Biochemist: The target is a DUF1214 domain-containing protein.

Target sequence: MRHTIEVYVDPGIRIDNGWLVDPNIGVYGDDYLRRASTAAKGLGANRPESAAYPTLFAAADDDGIPTRYRLTFAPGQAPPVDAFWSVTAYDGDGFLVPNDAEIYSVGHRIPVPPAPDGSLVLVIQHADPGPGVPAGSWLPIPDRGTFSLTLRLYAPRTEVLDGSWHPPPLVPVP

Starting minibinder: SDAISAIVRENLEHVERLARNFLEGRPGFTRAEVLFALQEAEDVIALLAPGPERDELERYVRELRERILAVPR

A model of the two together, with the target as the first chain:
Amino acid sequence: MRHTIEVYVDPGIRIDNGWLVDPNIGVYGDDYLRRASTAAKGLGANRPESAAYPTLFAAADDDGIPTRYRLTFAPGQAPPVDAFWSVTAYDGDGFLVPNDAEIYSVGHRIPVPPAPDGSLVLVIQHADPGPGVPAGSWLPIPDRGTFSLTLRLYAPRTEVLDGSWHPPPLVPVP
Amino acid sequence: SDAISAIVRENLEHVERLARNFLEGRPGFTRAEVLFALQEAEDVIALLAPGPERDELERYVRELRERILAVPR
Repeated sequence: MRHTIEVYVDPGIRIDNGWLVDPNIGVYGDDYLRRASTAAKGLGANRPESAAYPTLFAAADDDGIPTRYRLTFAPGQAPPVDAFWSVTAYDGDGFLVPNDAEIYSVGHRIPVPPAPDGSLVLVIQHADPGPGVPAGSWLPIPDRGTFSLTLRLYAPRTEVLDGSWHPPPLVPVP
Repeated sequence: SDAISAIVRENLEHVERLARNFLEGRPGFTRAEVLFALQEAEDVIALLAPGPERDELERYVRELRERILAVPR
């Protein structure tokens, strides 16, 4: 007889390979997350079919030793979008990461060249990895504290929206 | 299309909020952040079909960039 109606509570955030995915965050959501602005509002936050902004937080160092990371999109697993995608790094206070190369984002204006196997490998570390790493593959982060990555997905295809495509994990490298 | 127009609108509202706060001198709102947001707006505006709307929006972003660059700090 009794079929209890469970109140479905959307937690508002999914975690997918370490990325926080909120279907209700629009472009204004990442500004709010970065600096607690009194002017921040969720205007446009419920438009996941227009854009999505998975966000990942990580440590920039391990006991004072800067950590090096890789973010690898396997062959055929580049973000499925009809417009474009990019990855942007922010420091622990939500500001763009200052660096001598003036690199703040890769993937769109600075394209990530594929490796010979077809994968896209982002080199995410404080130090310039040197000439053996292709232009467009390095995204600088701080040398300590915390940082975040925002994966901007413009005009995401169905696979992003239904979760059958997964952003890759951020993997530390020895 | 409707999806591209929505992205453009969201980006313009974002950059306008950042620009207003920067121009008003509010702490934590930097020129670099506004210029980066302007760059992202330009990139989504470029997705619109060529025509008067795109031309108008490109001009708007260019003029806003000039205002941001003109700030003496």

Structural biologist: All structures here are modeled, so every effect on binding is a prediction rather than a measurement.

Biochemist: What does Gln39Asn + Glu40Lys, in the binder's second helix, do?

Structural biologist: Predicted affinity decreases sharply. Originally, binder Gln39 rests against target Arg109, and binder Glu40 forms a salt bridge with target Arg152. The variant cannot be placed reliably, so its contacts are unknown. A lysine facing Arg152 would plausibly turn attraction into repulsion, but neither substitution is tested alone.

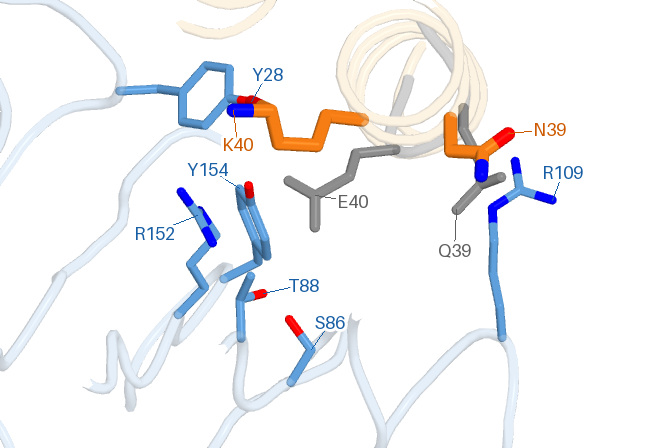
Gln39Asn + Glu40Lys, with old side chains in gray, new ones in orange and target residues, including Arg109, Arg152 and Tyr154, in blue. Dashes in these pictures mark polar contacts in a single prediction; the text counts only contacts that most of the models share.

Biochemist: And Gln39Phe + Val44Lys, on the same helix?

Structural biologist: It scores far below the starting design, again without a dependable docked structure. Binder Val44 normally sits against target Phe84 and Tyr154. Burying a charge beside those rings is probably costly, though the bulky phenylalanine near target Arg109 may also contribute.

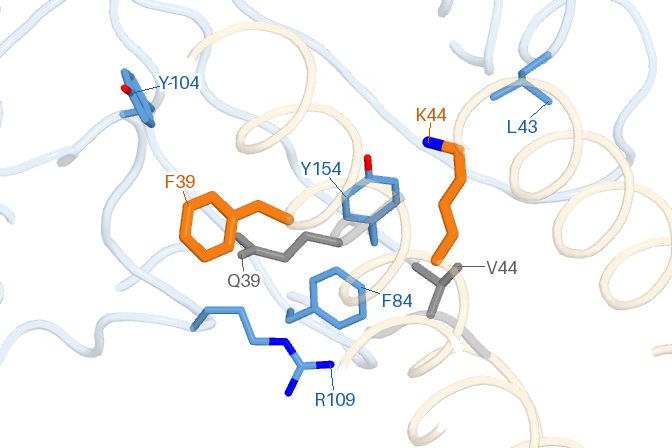
Gln39Phe + Val44Lys, with target Phe84, Arg109 and Tyr154 among the residues shown.

Biochemist: How about Gln39Arg alone?

Structural biologist: Predicted binding is about the same, so the starting design remains the incumbent. Binder Arg39 keeps the contact with target Arg109 and adds a backbone hydrogen bond to it, but brings two positive charges together. Those effects may offset each other.

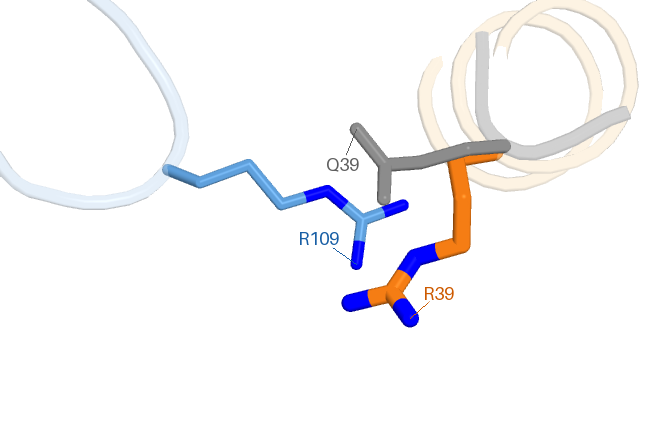
Gln39Arg beside target Arg109.

Biochemist: What happens with Glu10Gln, in the first helix?

Structural biologist: It scores level with the incumbent and is not kept. Binder Glu10 lies against target Val27, whereas the neutral glutamine only grazes target Ala45. The binder shifts, and its His14 leaves target Tyr28. These contacts seem to matter little here.

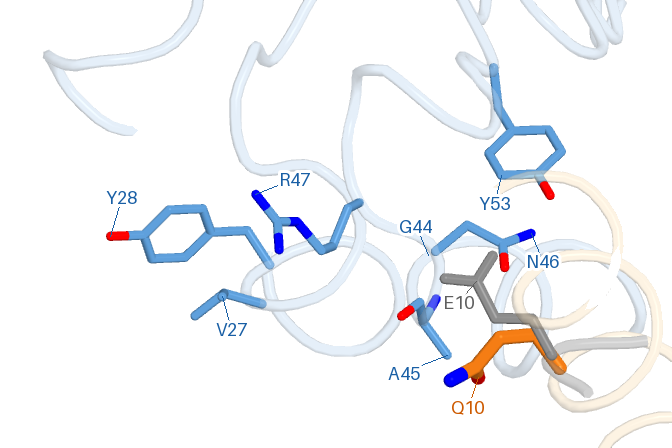
Glu10Gln among target residues including Val27, Tyr28 and Ala45.

Biochemist: What about Gly28Glu, in the loop between those helices?

Structural biologist: Predicted affinity increases, and this design becomes the incumbent. Binder Gly28 brushes target Arg35 and Phe95, while the glutamate brushes only Phe95. The binder also repositions, separating its His14 from target Tyr28. The contacts do not explain the gain.

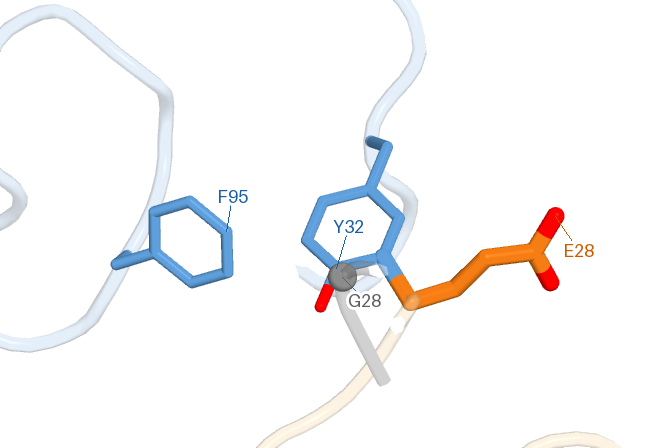
Gly28Glu with target Tyr32 and Phe95.

Biochemist: How does Gln39Arg behave with Gly28Glu in place?

Structural biologist: Predicted binding is much weaker, so Gln39 stays. Binder Arg39 again crowds the positive charge of target Arg109, but now the binder moves and the backbone hydrogen bond is absent. The repulsion may therefore go uncompensated. A substitution tolerated in one background can be costly in another.

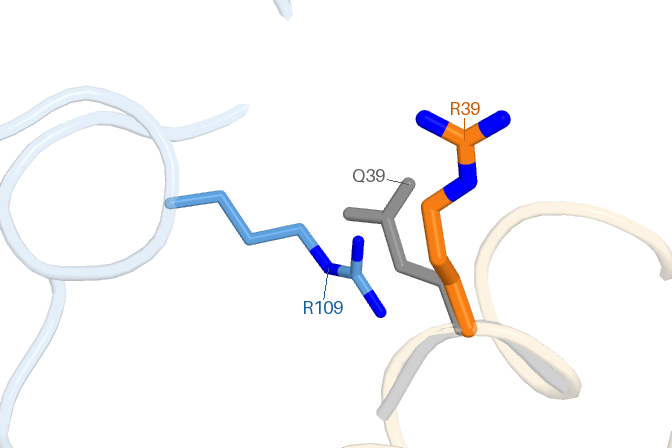
Gln39Arg and target Arg109.

Biochemist: And Ala6Glu, in the first helix?

Structural biologist: Predicted affinity is essentially unchanged, and the incumbent stands. Binder Ala6 hardly reaches target Asn46 and Ser50; the glutamate meets Ser50 and forms a salt bridge with target Arg47. Perhaps that pairing only repays the cost of taking water away from the charges.

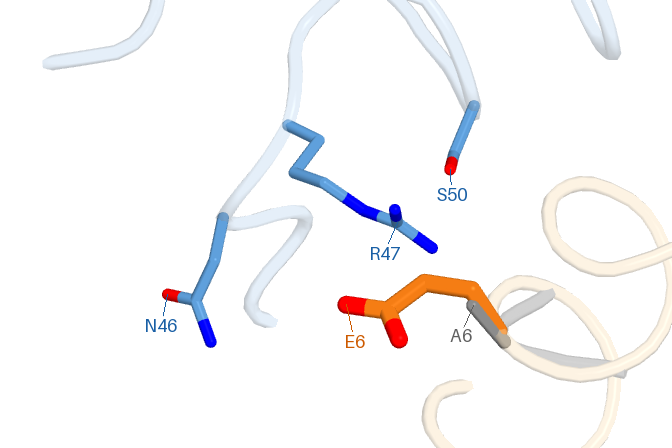
Ala6Glu with target Asn46, Arg47 and Ser50.

Biochemist: What comes of Thr30Ser + Ala32Leu, where the loop enters the second helix?

Structural biologist: The pair is predicted to boost binding, and both join Gly28Glu in the incumbent. Binder Ser30 gives up threonine's contact with target Phe95. Binder Leu32, however, settles against target Leu96 and Tyr104, which alanine scarcely reaches. Better coverage of that hydrophobic patch is a likely reason, although the two effects cannot be separated.

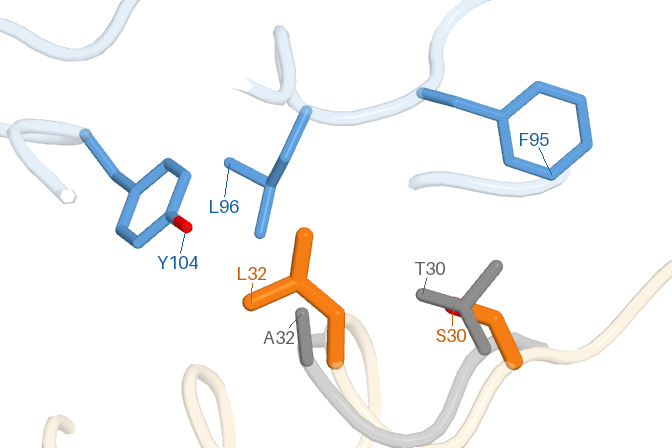
Thr30Ser + Ala32Leu with target Phe95, Leu96 and Tyr104.

Biochemist: Further along that helix, what does Glu42Asn do?

Structural biologist: It scores far below the incumbent. Binder Glu42 forms a salt bridge with target Arg109, while the shorter, uncharged asparagine makes no lasting contact. The binder shifts too, parting its Ala3 from target Ser50 and its Glu10 from target Tyr53. This suggests that the salt bridge helps anchor the helix.

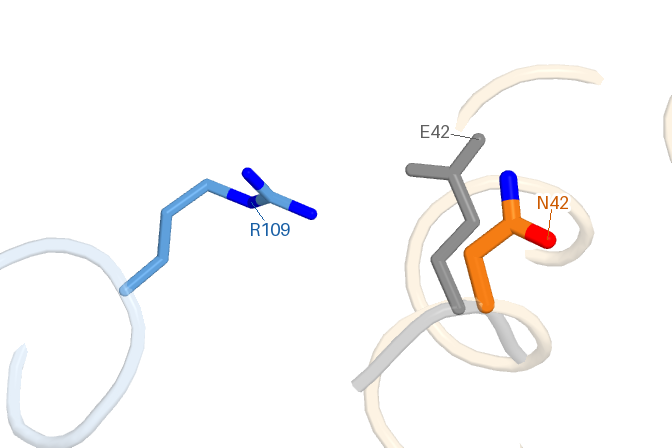
Glu42Asn with target Arg109.

Biochemist: How does Glu28Gly + Arg67Glu fare?

Structural biologist: Predicted binding is similar, so the incumbent keeps Glu28 and Arg67. Either residue at binder position 28 only skims target Phe95, and position 67, in the binder's third helix, has no persistent target contact before or after. Glu28 may be dispensable in this background, or the second substitution may mask its loss.

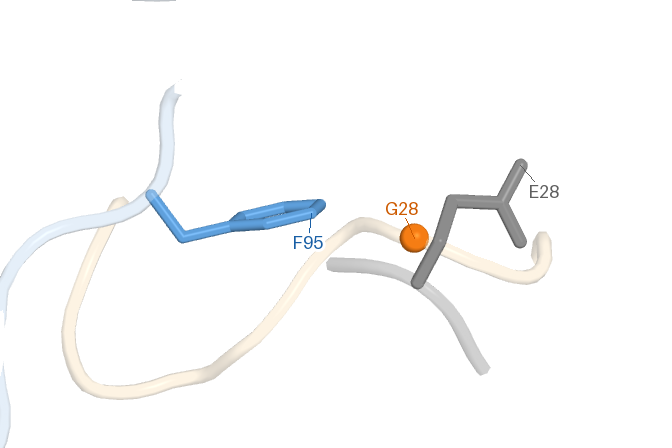
Glu28Gly near target Phe95.

Biochemist: And Glu33Tyr + Gln39Asp, both in the second helix?

Structural biologist: Together they are predicted to diminish binding greatly. Binder Glu33 lies against target Phe95 and Leu96 and hydrogen-bonds to the Leu96 backbone; tyrosine retains only a glancing contact with Leu96. Binder Asp39 gains a salt bridge and a backbone hydrogen bond with target Arg109, and the binder moves. Losing the Glu33 contacts may outweigh those gains, but Asp39 could itself disturb the fit.

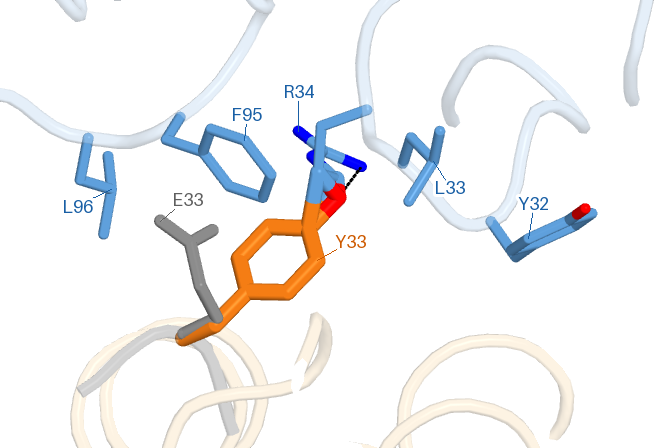
Glu33Tyr with target residues including Arg34, Phe95 and Leu96.

Biochemist: Back in the loop, what about Phe29Tyr?

Structural biologist: Predicted affinity holds roughly steady, and the substitution is not kept. Binder Phe29 touches target Asp30, whereas tyrosine finds no stable partner despite its added hydroxyl. The binder shifts and its Ala3 leaves target Ser50, apparently at little cost.

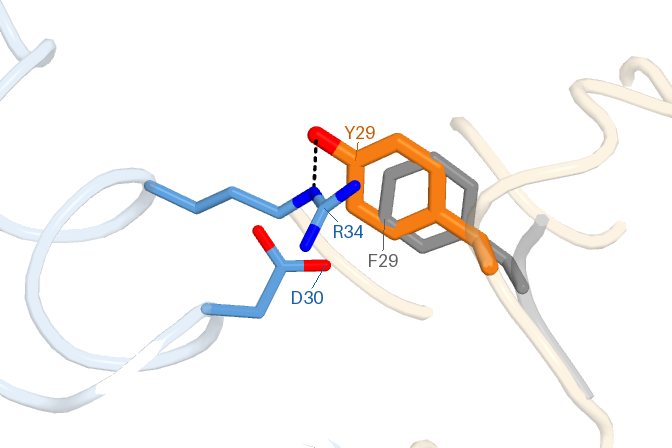
Phe29Tyr with target Asp30 and Arg34.

Biochemist: And Phe29His?

Structural biologist: It also scores about even with the incumbent, so Phe29 stays. The smaller, more polar ring contacts target Phe95 instead of Asp30, and binder Ala3 again loses target Ser50. With three rings faring alike, this position seems to contribute little specific recognition.

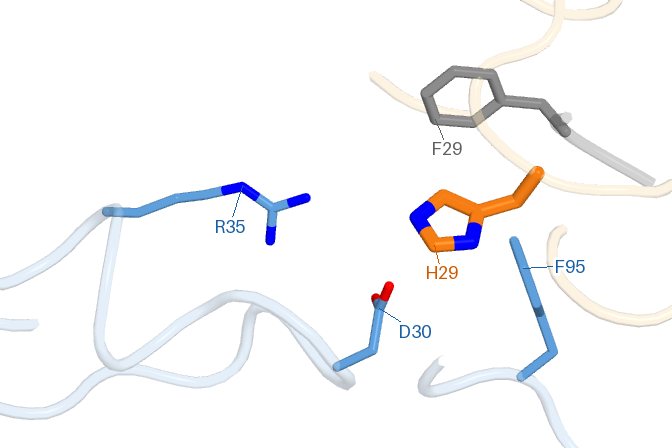
Phe29His with target Asp30, Arg35 and Phe95.

Biochemist: What is the effect of Arg17Asn + Asp43Gly, in the first and second helices?

Structural biologist: Predicted affinity decreases steeply. Binder Asn17 loses arginine's salt bridge with target Asp30. Binder Asp43 nestles against target Phe84, His108 and Arg109, pairing with the arginine's charge, while glycine just brushes His108. As the binder shifts, its Glu42 also loses target Arg109 and its Leu47 leaves target Ala83. Glycine tends to destabilize helices, which could compound the damage, but either substitution may be responsible.

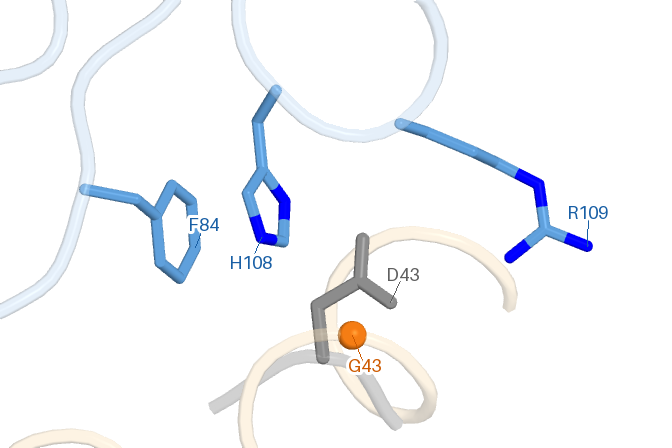
Asp43Gly with target Phe84, His108 and Arg109.

Biochemist: What about Ala3Ile, near the start of the first helix?

Structural biologist: Predicted binding is stronger, making this the incumbent. Binder Ala3 touches only target Ser50, while the larger isoleucine reaches target Glu49 as well, and the broader contact probably helps. The hydrogen bond from binder Glu10 to target Tyr53 disappears, so it seems not to be essential.

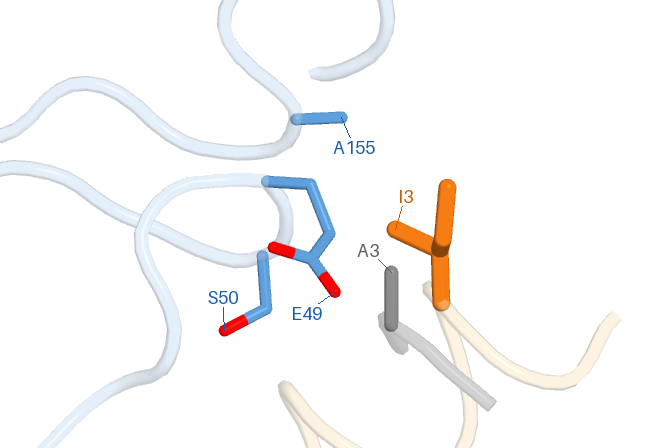
Ala3Ile with target Glu49, Ser50 and Ala155.

Biochemist: How does Ile7Ser + Glu40Ala compare?

Structural biologist: It scores far below the incumbent and has no trustworthy placement. In the incumbent, Ile7 on the first helix fits against target Ser50, Tyr154 and Ala155, while binder Glu40 pairs with target Arg152 and hydrogen-bonds to Tyr154. Shortening both side chains presumably loosens two helices around the same tyrosine, though their individual shares are unknown.

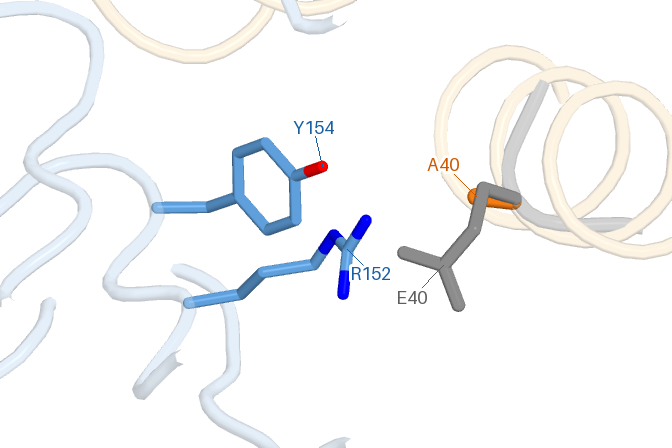
Glu40Ala, with the variant laid onto the earlier design's pose, beside target Arg152 and Tyr154.

Biochemist: Which design is best overall?

Structural biologist: The one carrying Ala3Ile + Gly28Glu + Thr30Ser + Ala32Leu, whose predicted binding is far stronger than the starting design's. Its interface is modeled with confidence.

Final sequence: SDIISAIVRENLEHVERLARNFLEGRPEFSRLEVLFALQEAEDVIALLAPGPERDELERYVRELRERILAVPR

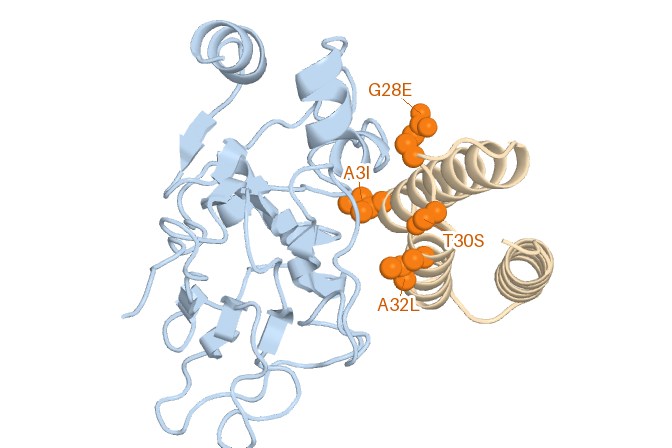
The whole final complex, with the target in pale blue, the binder in pale orange and the side chains that differ from the start as orange spheres.

Biochemist: So what does this target want from a binder?

Structural biologist: The predictions favor a second helix that offers acidic side chains to the target's arginines: binder Glu40 to Arg152, and binder Glu42 and Asp43 to Arg109. Binder Glu33 adds a hydrogen bond to the backbone of target Leu96. The evidence is cleanest for Glu42, since the others change only in pairs.

They also favor hydrophobic side chains along that helix. Binder Leu32 and Phe36 cover target Leu96 and Tyr104, while binder Val44 and Leu47 meet target Phe84, though the case for Phe36 and Leu47 rests on contacts alone. On the first helix, binder Ile3 suits target Glu49 and Ser50, and binder Ile7 covers target Tyr154 and Ala155. Binder positions 6, 10 and 29 tolerate the substitutions tried, and the benefit of Glu28 may depend on the background.

The predictions argue against placing positive charge near the target's arginines or between its Phe84 and Tyr154, and against trimming or neutralizing the second helix's acidic anchors. An extra salt bridge does not by itself ensure stronger predicted binding; the favored design keeps those anchors and extends nonpolar contact where alanine falls short.